# Nanobody mutations against the C2 domain of DOC2A

The target was the C2 domain of human double C2-like domain-containing protein alpha (DOC2A).

Target sequence: ERGRILLSLSYSSRRRGLLVGILRCAHLAAMDVNGYSDPYVKTYLRPDVDKKSKHKTCVKKKTLNPEFNEEFFYEIELSTLATKTLEVTVWDYDIGKSNDFIGGVSLGPGARGEARKHWSDCLQQPDAALERWH

Starting nanobody, numbered sequentially along the chain: QVQLQESGGGLVQPGGSLRLSCAASGFPIDDYAMSWVRQAPGEGREWVSRIMAAGGSTYYADSVKGRFTIARDNVKNTLYLLMDSLKSDDTAVYYCARHQVTGGRSYSFDYWGQGTQVTVSS

Structure prediction before any mutation:
Amino acid sequence: ERGRILLSLSYSSRRRGLLVGILRCAHLAAMDVNGYSDPYVKTYLRPDVDKKSKHKTCVKKKTLNPEFNEEFFYEIELSTLATKTLEVTVWDYDIGKSNDFIGGVSLGPGARGEARKHWSDCLQQPDAALERWH
Amino acid sequence: QVQLQESGGGLVQPGGSLRLSCAASGFPIDDYAMSWVRQAPGEGREWVSRIMAAGGSTYYADSVKGRFTIARDNVKNTLYLLMDSLKSDDTAVYYCARHQVTGGRSYSFDYWGQGTQVTVSS
């Protein structure tokens, strides 16, 4: 497994929603001639019925090990969240519209391995912040 | 009603220290990511530090790493910025800001305090 991403999940019972931390990536694939990428991360909560679940981090310049340390919030009841899939994708920013896909992970009831465990642990432990590599 | 009120600014000599406070009302301080943002004369706003809602992890701009510390007191509902080894280019109005709960970007802020002036001068 080449590239990895450190994610935090916490369901806030007071705010009634999921906090998604996009902390950092390690060992991303290089996408430019100098052996670097300009990575950023997108998240979606699927199905994205209202088409409002997209979040993006800032772009980190010239790195294969970006540190984002950003936190997104999805307002959603826990029972509904249990049926959703969180898609996390990493992209190489290029000026214009030719951004390259670097990698991704999906967390939800259909996930396997660490992605499945992270999702179920989050649902079972409201208000705990759970950090895992993927 | 959400309100953020900064205090603790003042005039300090280079190498000195200050503690800024931001009293929050209308929401628990640990429910939202919170930041300090500063604005020097004639410049745009510069993000200084953030504390995450979940877990309370802290992050800093490179310009202040090792010198500034963000903290919060959930009982007093107050955010702090402890500033050490102050330099003249730290002179700015310092704002406490709450990260937006909706959409798009984690650096979007929905509430700001009025700011507190920090002046580093001999």

All structures and binding outcomes here were predicted by computation, and none was measured.

## D30W+G55M+G104S

The starting nanobody was the first template, the best design so far on which each mutant was built. Its CDR1 Asp30 formed a salt bridge with target Arg14, CDR2 Gly55 grazed target Ala129, and the backbone of CDR3 Gly104 hydrogen-bonded to target His55 and Lys56. The mutant came out behind in the prediction, with no reliable placement. Losing a charge pair or glycine flexibility may have been responsible.

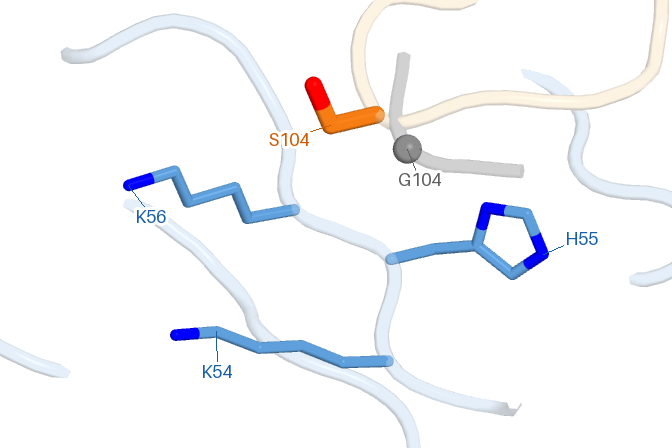
G104S beside target Lys54, His55 and Lys56, with the old side chain gray, the new one orange and target residues blue. Throughout, dashed lines are the polar contacts of just the one model drawn; the text goes by what most predictions agree on, which may be fewer bonds.

## D31E

Binder Asp31, in CDR1, lay against target Arg14 and Arg15, making a salt bridge to the first and a backbone hydrogen bond to the second. Glutamate fell behind the template in the prediction, and its pose was uncertain. Since the charge was unchanged, the extra methylene presumably fitted less well in this background.

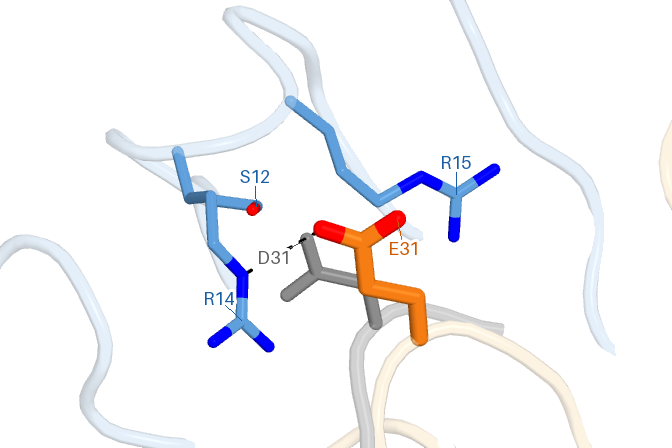
D31E with target Ser12, Arg14 and Arg15.

## G55T+H99V+Y107P

Binder Gly55 only brushed target Ala129. In CDR3, His99 had no steady partner and Tyr107 rested on target Cys58. The prediction put this mutant about level, so the template stayed. Thr55 packed against target Ala129 and Glu131, while binder Val101 reached target Glu71 and binder Gly103 bonded to target His55. Binder Gly104 and Ser106 lost their hydrogen bonds, which may have cancelled those gains.

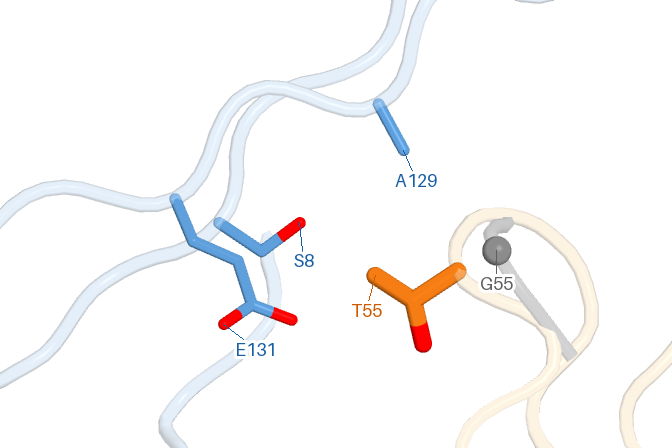
G55T near target Ser8, Ala129 and Glu131.

## P28Q+Y59L+Y107L

Binder Pro28 in CDR1 sat against target Arg14, Tyr59 in CDR2 against target Asn69, and Tyr107 against target Cys58. This combination came out ahead in the prediction and became the template.

Gln28 kept the Arg14 contact, Leu59 covered target Glu67 as well as Asn69, and Leu107 hardly met the target. Binder Met52 gained target Leu23, while binder Gly104 lost its backbone bond to target Lys56. Broader CDR2 packing may have helped, although no single mutation could be credited.

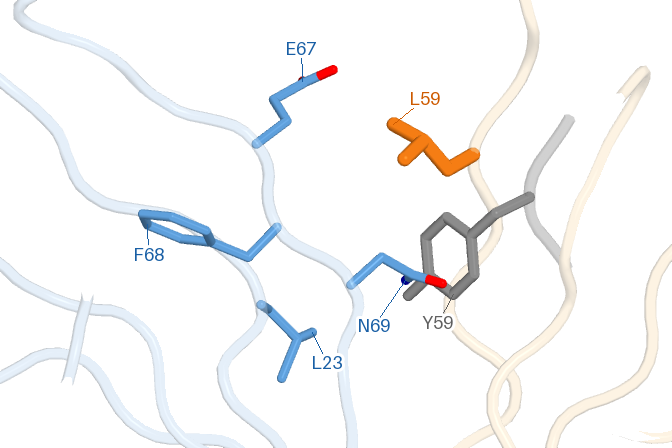
Y59L among target Leu23, Glu67, Phe68 and Asn69.

## D31E+L59Y+G104R

In the new template, Asp31 held target Arg14 and Arg15, Leu59 covered target Glu67 and Asn69, and Gly104 skimmed target His55 and Lys56. In the prediction, the mutant finished behind.

Glu31 kept Arg15 but lacked the Arg14 salt bridge, and Tyr59 touched only Asn69. Binder Gln28 and Met52 also lost target Arg14 and Leu23, respectively. Arg104 bonded to the backbone of target Lys51 and Lys56, but this and some new packing elsewhere apparently did not compensate.

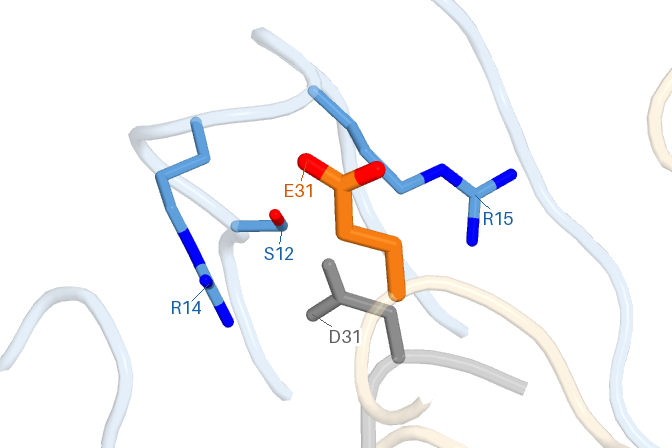
D31E next to target Ser12, Arg14 and Arg15.

## M52Y+L59Q+G104V

Binder Met52, in CDR2, lay across target Gly21, Leu23, Asn69 and Glu71. Leu59 contacted target Glu67 and Asn69, and Gly104 lightly met target His55 and Lys56. The mutant landed far behind in the prediction and had no dependable pose. A rigid ring may have been too bulky for methionine's site, though either accompanying mutation could have contributed.

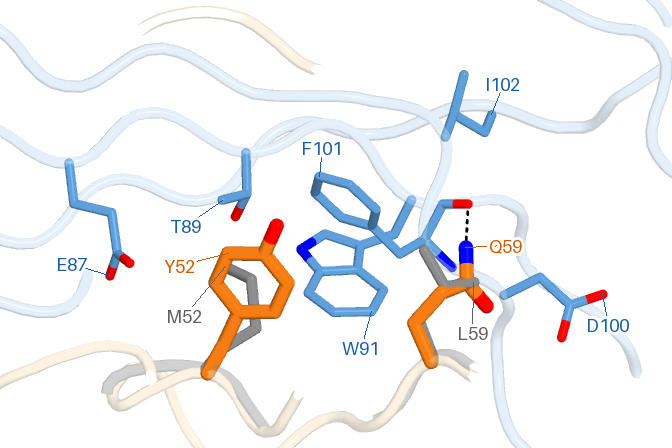
M52Y+L59Q with the old binder laid onto the new pose, near target Glu87, Trp91 and Phe101.

## G103S+G104R+L107G

These CDR3 residues made only glancing contacts: Gly103 with target His55 and Phe72, Gly104 with target His55 and Lys56, and Leu107 with target Cys58 and Glu70. The prediction placed the mutant far behind, without a convincing complex. Such light contacts did not explain the drop, but removing two glycines and adding another could have reshaped the loop.

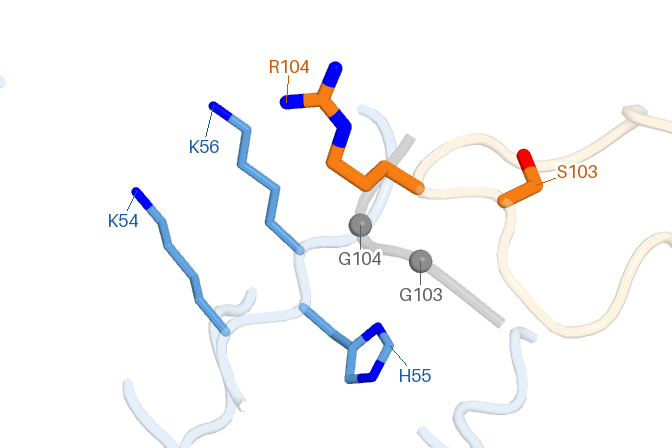
G103S+G104R beside target Lys54, His55 and Lys56.

## Q28Y+D31K+R105Q

Binder Gln28 leaned on target Arg14, Asp31 engaged target Arg14 and Arg15, and CDR3 Arg105 just reached target Lys56. This mutant trailed far behind in the prediction and could not be placed with confidence. Lys31 would bring positive charge toward two target arginines, making repulsion a plausible cause, though it was not tested alone.

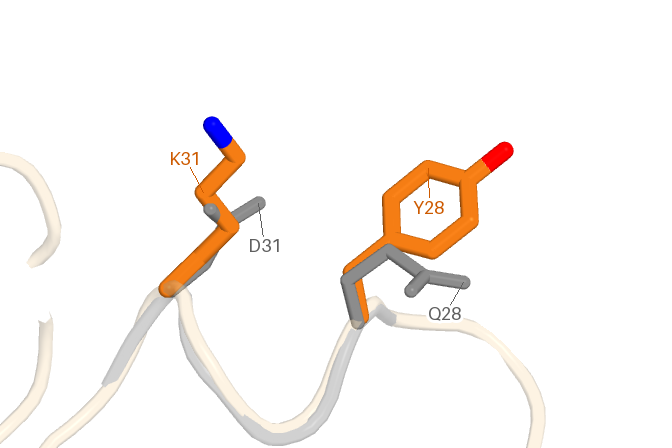
Q28Y+D31K with the old binder laid onto the new pose and no target residue close enough to draw.

## M52S+L59N+G103F

Binder Met52 and Leu59 both packed around target Asn69, while Gly103 grazed target His55 and Phe72. The predicted result was far behind the template, with no trustworthy pose. Two small polar replacements probably removed useful CDR2 packing, and phenylalanine may also have crowded CDR3.

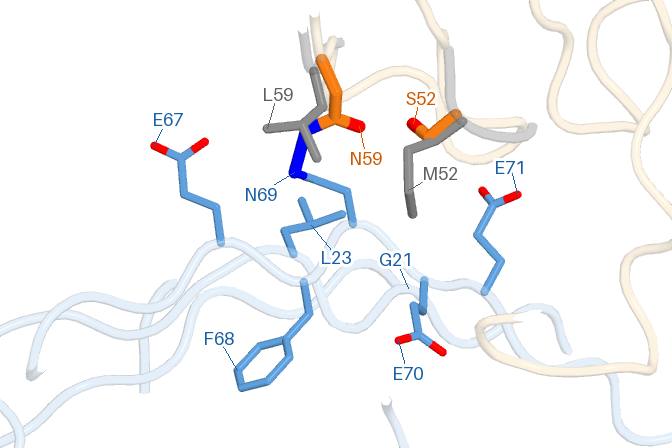
M52S+L59N facing target Gly21, Leu23 and Glu67 through Glu71.

## Q28P+D31E+G104R

Binder Gln28 and Asp31 shared target Arg14, with Asp31 also holding target Arg15, and Gly104 lay loosely by target His55 and Lys56. Together the mutations came out far behind in the prediction, leaving the binding mode unresolved. Both mutants pairing Glu31 with Arg104 had now lost ground, suggesting a poor combination without showing which residue was responsible.

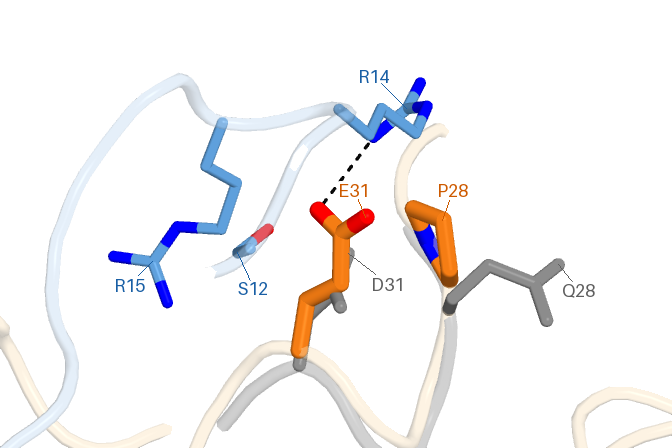
Q28P+D31E near target Ser12, Arg14 and Arg15.

## D31Q

This mutation put a neutral amide in place of binder Asp31, the salt-bridge partner of target Arg14. It fell far behind in the prediction, and no reliable pose emerged. Glutamine can hydrogen-bond but cannot form an ion pair, so lost charge was a likely cause, possibly alongside its greater length.

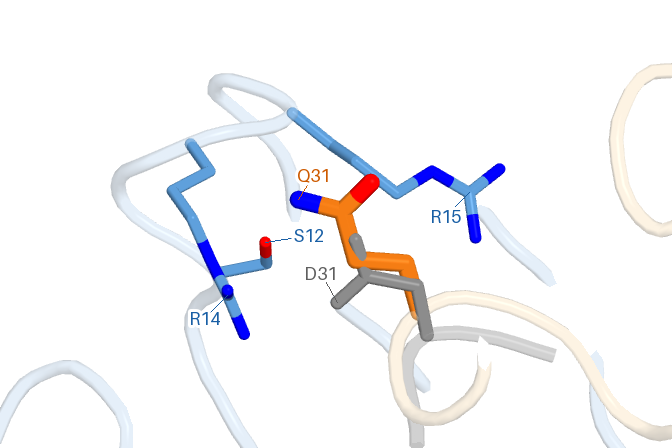
D31Q beside target Ser12, Arg14 and Arg15.

## D31E on the P28Q+Y59L+Y107L template

Binder Asp31, still engaging target Arg14 and Arg15, was lengthened with its charge intact. The mutant ran about even in the prediction and was not adopted.

Glu31 preserved the salt bridge and the Arg15 contacts. Target Glu67 traded packing with binder Leu59 for a salt bridge with binder Lys65, and binder Val101 gained target Arg15. Compared with the similarly sized glutamine, this pointed to charge as the main need, with tolerance for length depending on the background.

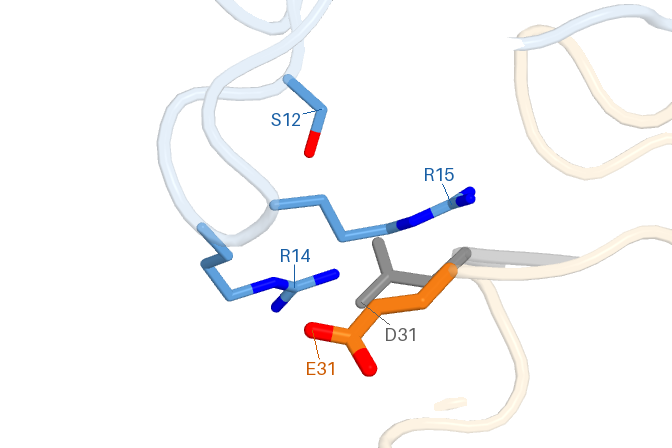
D31E alongside target Ser12, Arg14 and Arg15.

## L59S+V101S+L107T

Binder Leu59 covered target Glu67 and Asn69. In CDR3, Val101 only skimmed target Arg15 and Glu71 through Phe73, as Leu107 did target Cys58 and Glu70. The prediction put the mutant ahead, making it the template.

Ser59 retained Asn69, and Thr107 remained peripheral. Ser101 hydrogen-bonded to Arg15 and paired backbone to backbone with Phe73. A small polar residue may have let CDR3 settle against that target strand, but its effect was not isolated.

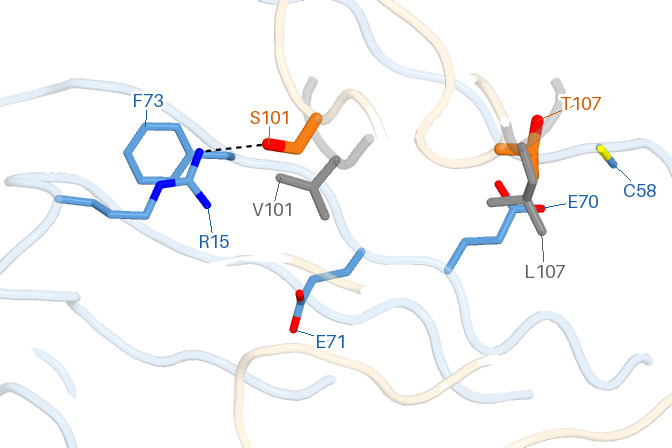
V101S+L107T with target Arg15, Cys58, Glu70, Glu71 and Phe73.

## S59Y

Binder Ser59, resting on target Asn69, was returned to the original tyrosine. The prediction was essentially a tie, and serine stayed. Tyr59 also touched Asn69. Binder Gly103 and Gly104 gained backbone bonds to target His55 and Lys56, while binder Met52 lost target Leu23. Side-chain size at position 59 seemed to matter little here.

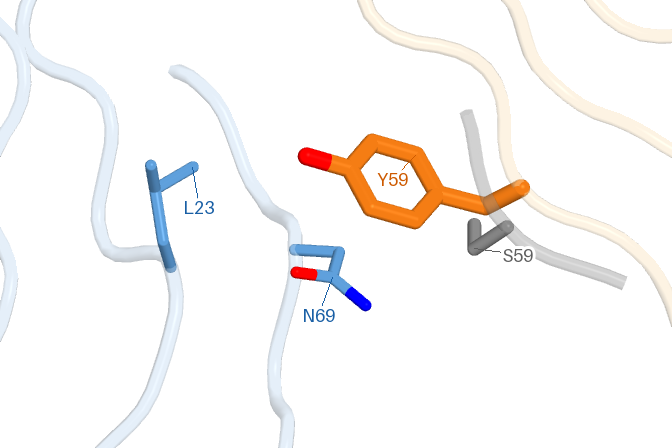
S59Y near target Leu23 and Asn69.

## Q28P

Binder Gln28, lying against target Arg14, reverted to proline. The mutant was neither ahead nor behind in the prediction, so the template kept glutamine. Pro28 made the same contact, suggesting that the amide was dispensable. Among other shifts, binder Thr58 bonded to target Asn69, and binder Ser101 exchanged its bond to target Arg15 for contacts with target His55 and Phe72.

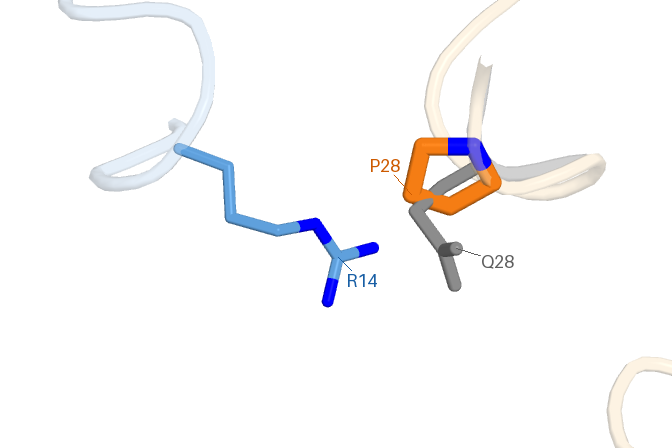
Q28P against target Arg14.

## D30Q+A33H+R50N

Binder Asp30 paired with target Arg14, CDR1 Ala33 brushed target Glu71, and CDR2 Arg50 hydrogen-bonded to the backbone of target Phe68 and Asn69. The mutant ended far behind in the prediction.

His33 packed against target Glu70 and Glu71, but Gln30 scarcely reached Arg14 and Asn50 bonded only to Asn69. Binder Gln28 also lost Arg14, and binder Ser101 its bond to target Arg15. The lost polar interactions probably outweighed the added packing.

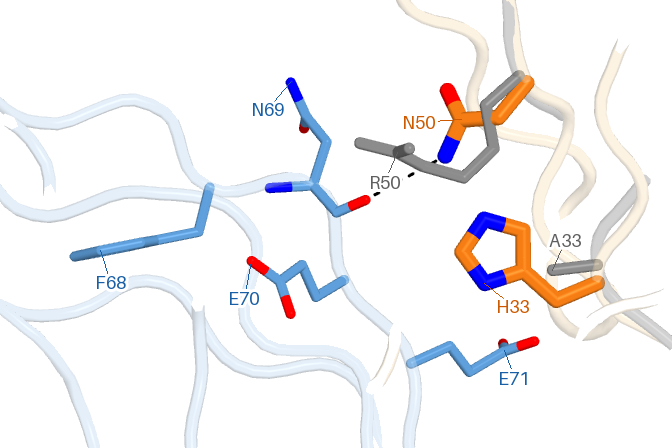
A33H+R50N along target Phe68, Asn69, Glu70 and Glu71.

## M52L

Binder Met52 stretched over target Leu23, Asn69 and Glu71. With leucine there, the design came out far ahead in the prediction and became the template.

Leu52 lay along target Asn69, Glu70 and Glu71, giving up Leu23. Binder Ser57 gained backbone and side-chain hydrogen bonds to Asn69, and binder Ser59 also bonded to it. The shorter, branched side chain probably kept nonpolar cover over this target strand while letting the CDR2 serines settle into bonding positions.

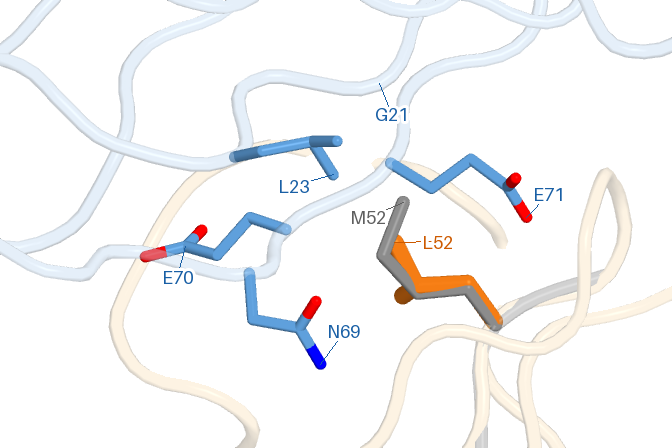
M52L among target Gly21, Leu23, Asn69, Glu70 and Glu71.

## R50L+L52Q+R105L

Binder Arg50 bonded to the backbone of target Phe68 and Asn69, Leu52 covered target Asn69 through Glu71, and Arg105 grazed target Cys58. The prediction left this mutant far behind, its placement uncertain. Leucine's side chain cannot donate Arg50's hydrogen bonds, and glutamine made position 52 polar, so a disrupted CDR2 contact was a likely explanation.

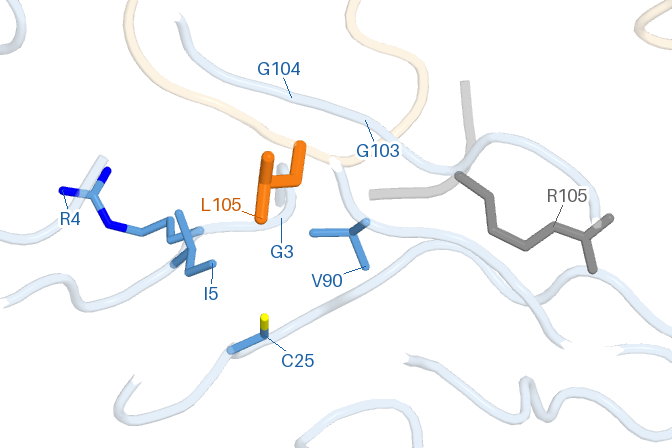
R105L with the old binder laid onto the new pose, near target Arg4, Ile5, Cys25 and Val90.

## P28Q+M52L+Y59S+V101S+Y107T

The best design overall was the template established by M52L. It carried these five mutations and came out far ahead of the starting nanobody, with a confidently predicted interface.

Final sequence: QVQLQESGGGLVQPGGSLRLSCAASGFQIDDYAMSWVRQAPGEGREWVSRILAAGGSTSYADSVKGRFTIARDNVKNTLYLLMDSLKSDDTAVYYCARHQSTGGRSTSFDYWGQGTQVTVSS

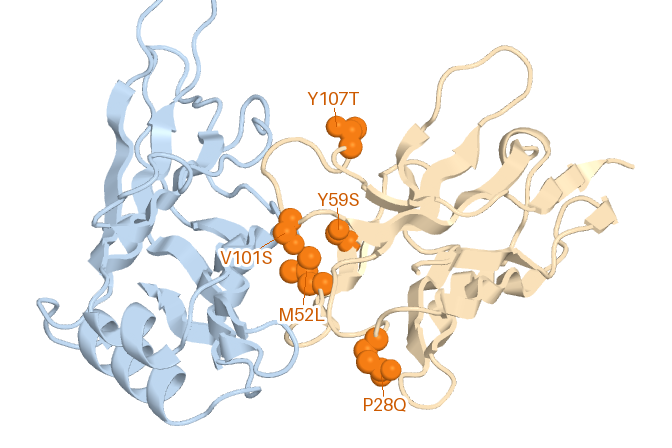
The final complex, with the target pale blue, the binder pale orange and side chains that differ from the start as orange spheres.

## What the predictions favored

At the target's Arg14 and Arg15 loop, the predictions favored an acidic CDR1. Binder Asp30 and Asp31 supplied salt bridges, supported by packing from Tyr32 and either glutamine or proline at 28. Aspartate was the safest choice at 31, as glutamate alone was tolerated in only one of two backgrounds.

Along target Phe68 through Glu71, they favored leucine at binder position 52, the only gain traced to a single mutation. Hydrogen bonds surrounded it, from binder Arg50, Ser57 and Ser59 and the backbone of Ala53 and Ala54. Position 59 also accepted tyrosine while Met52 was present.

In CDR3, the favored design had small residues, with Ser101 against target Phe73 and Gly104 paired with the backbone of target Lys56. Position 107 made little contact once tyrosine was gone.

The predictions argued most directly against removing the negative charge at binder position 31. On the weaker evidence of combined mutations, they also discouraged aromatic or polar residues at 52 and replacement of binder Asp30, Arg50, Gly103 or Gly104.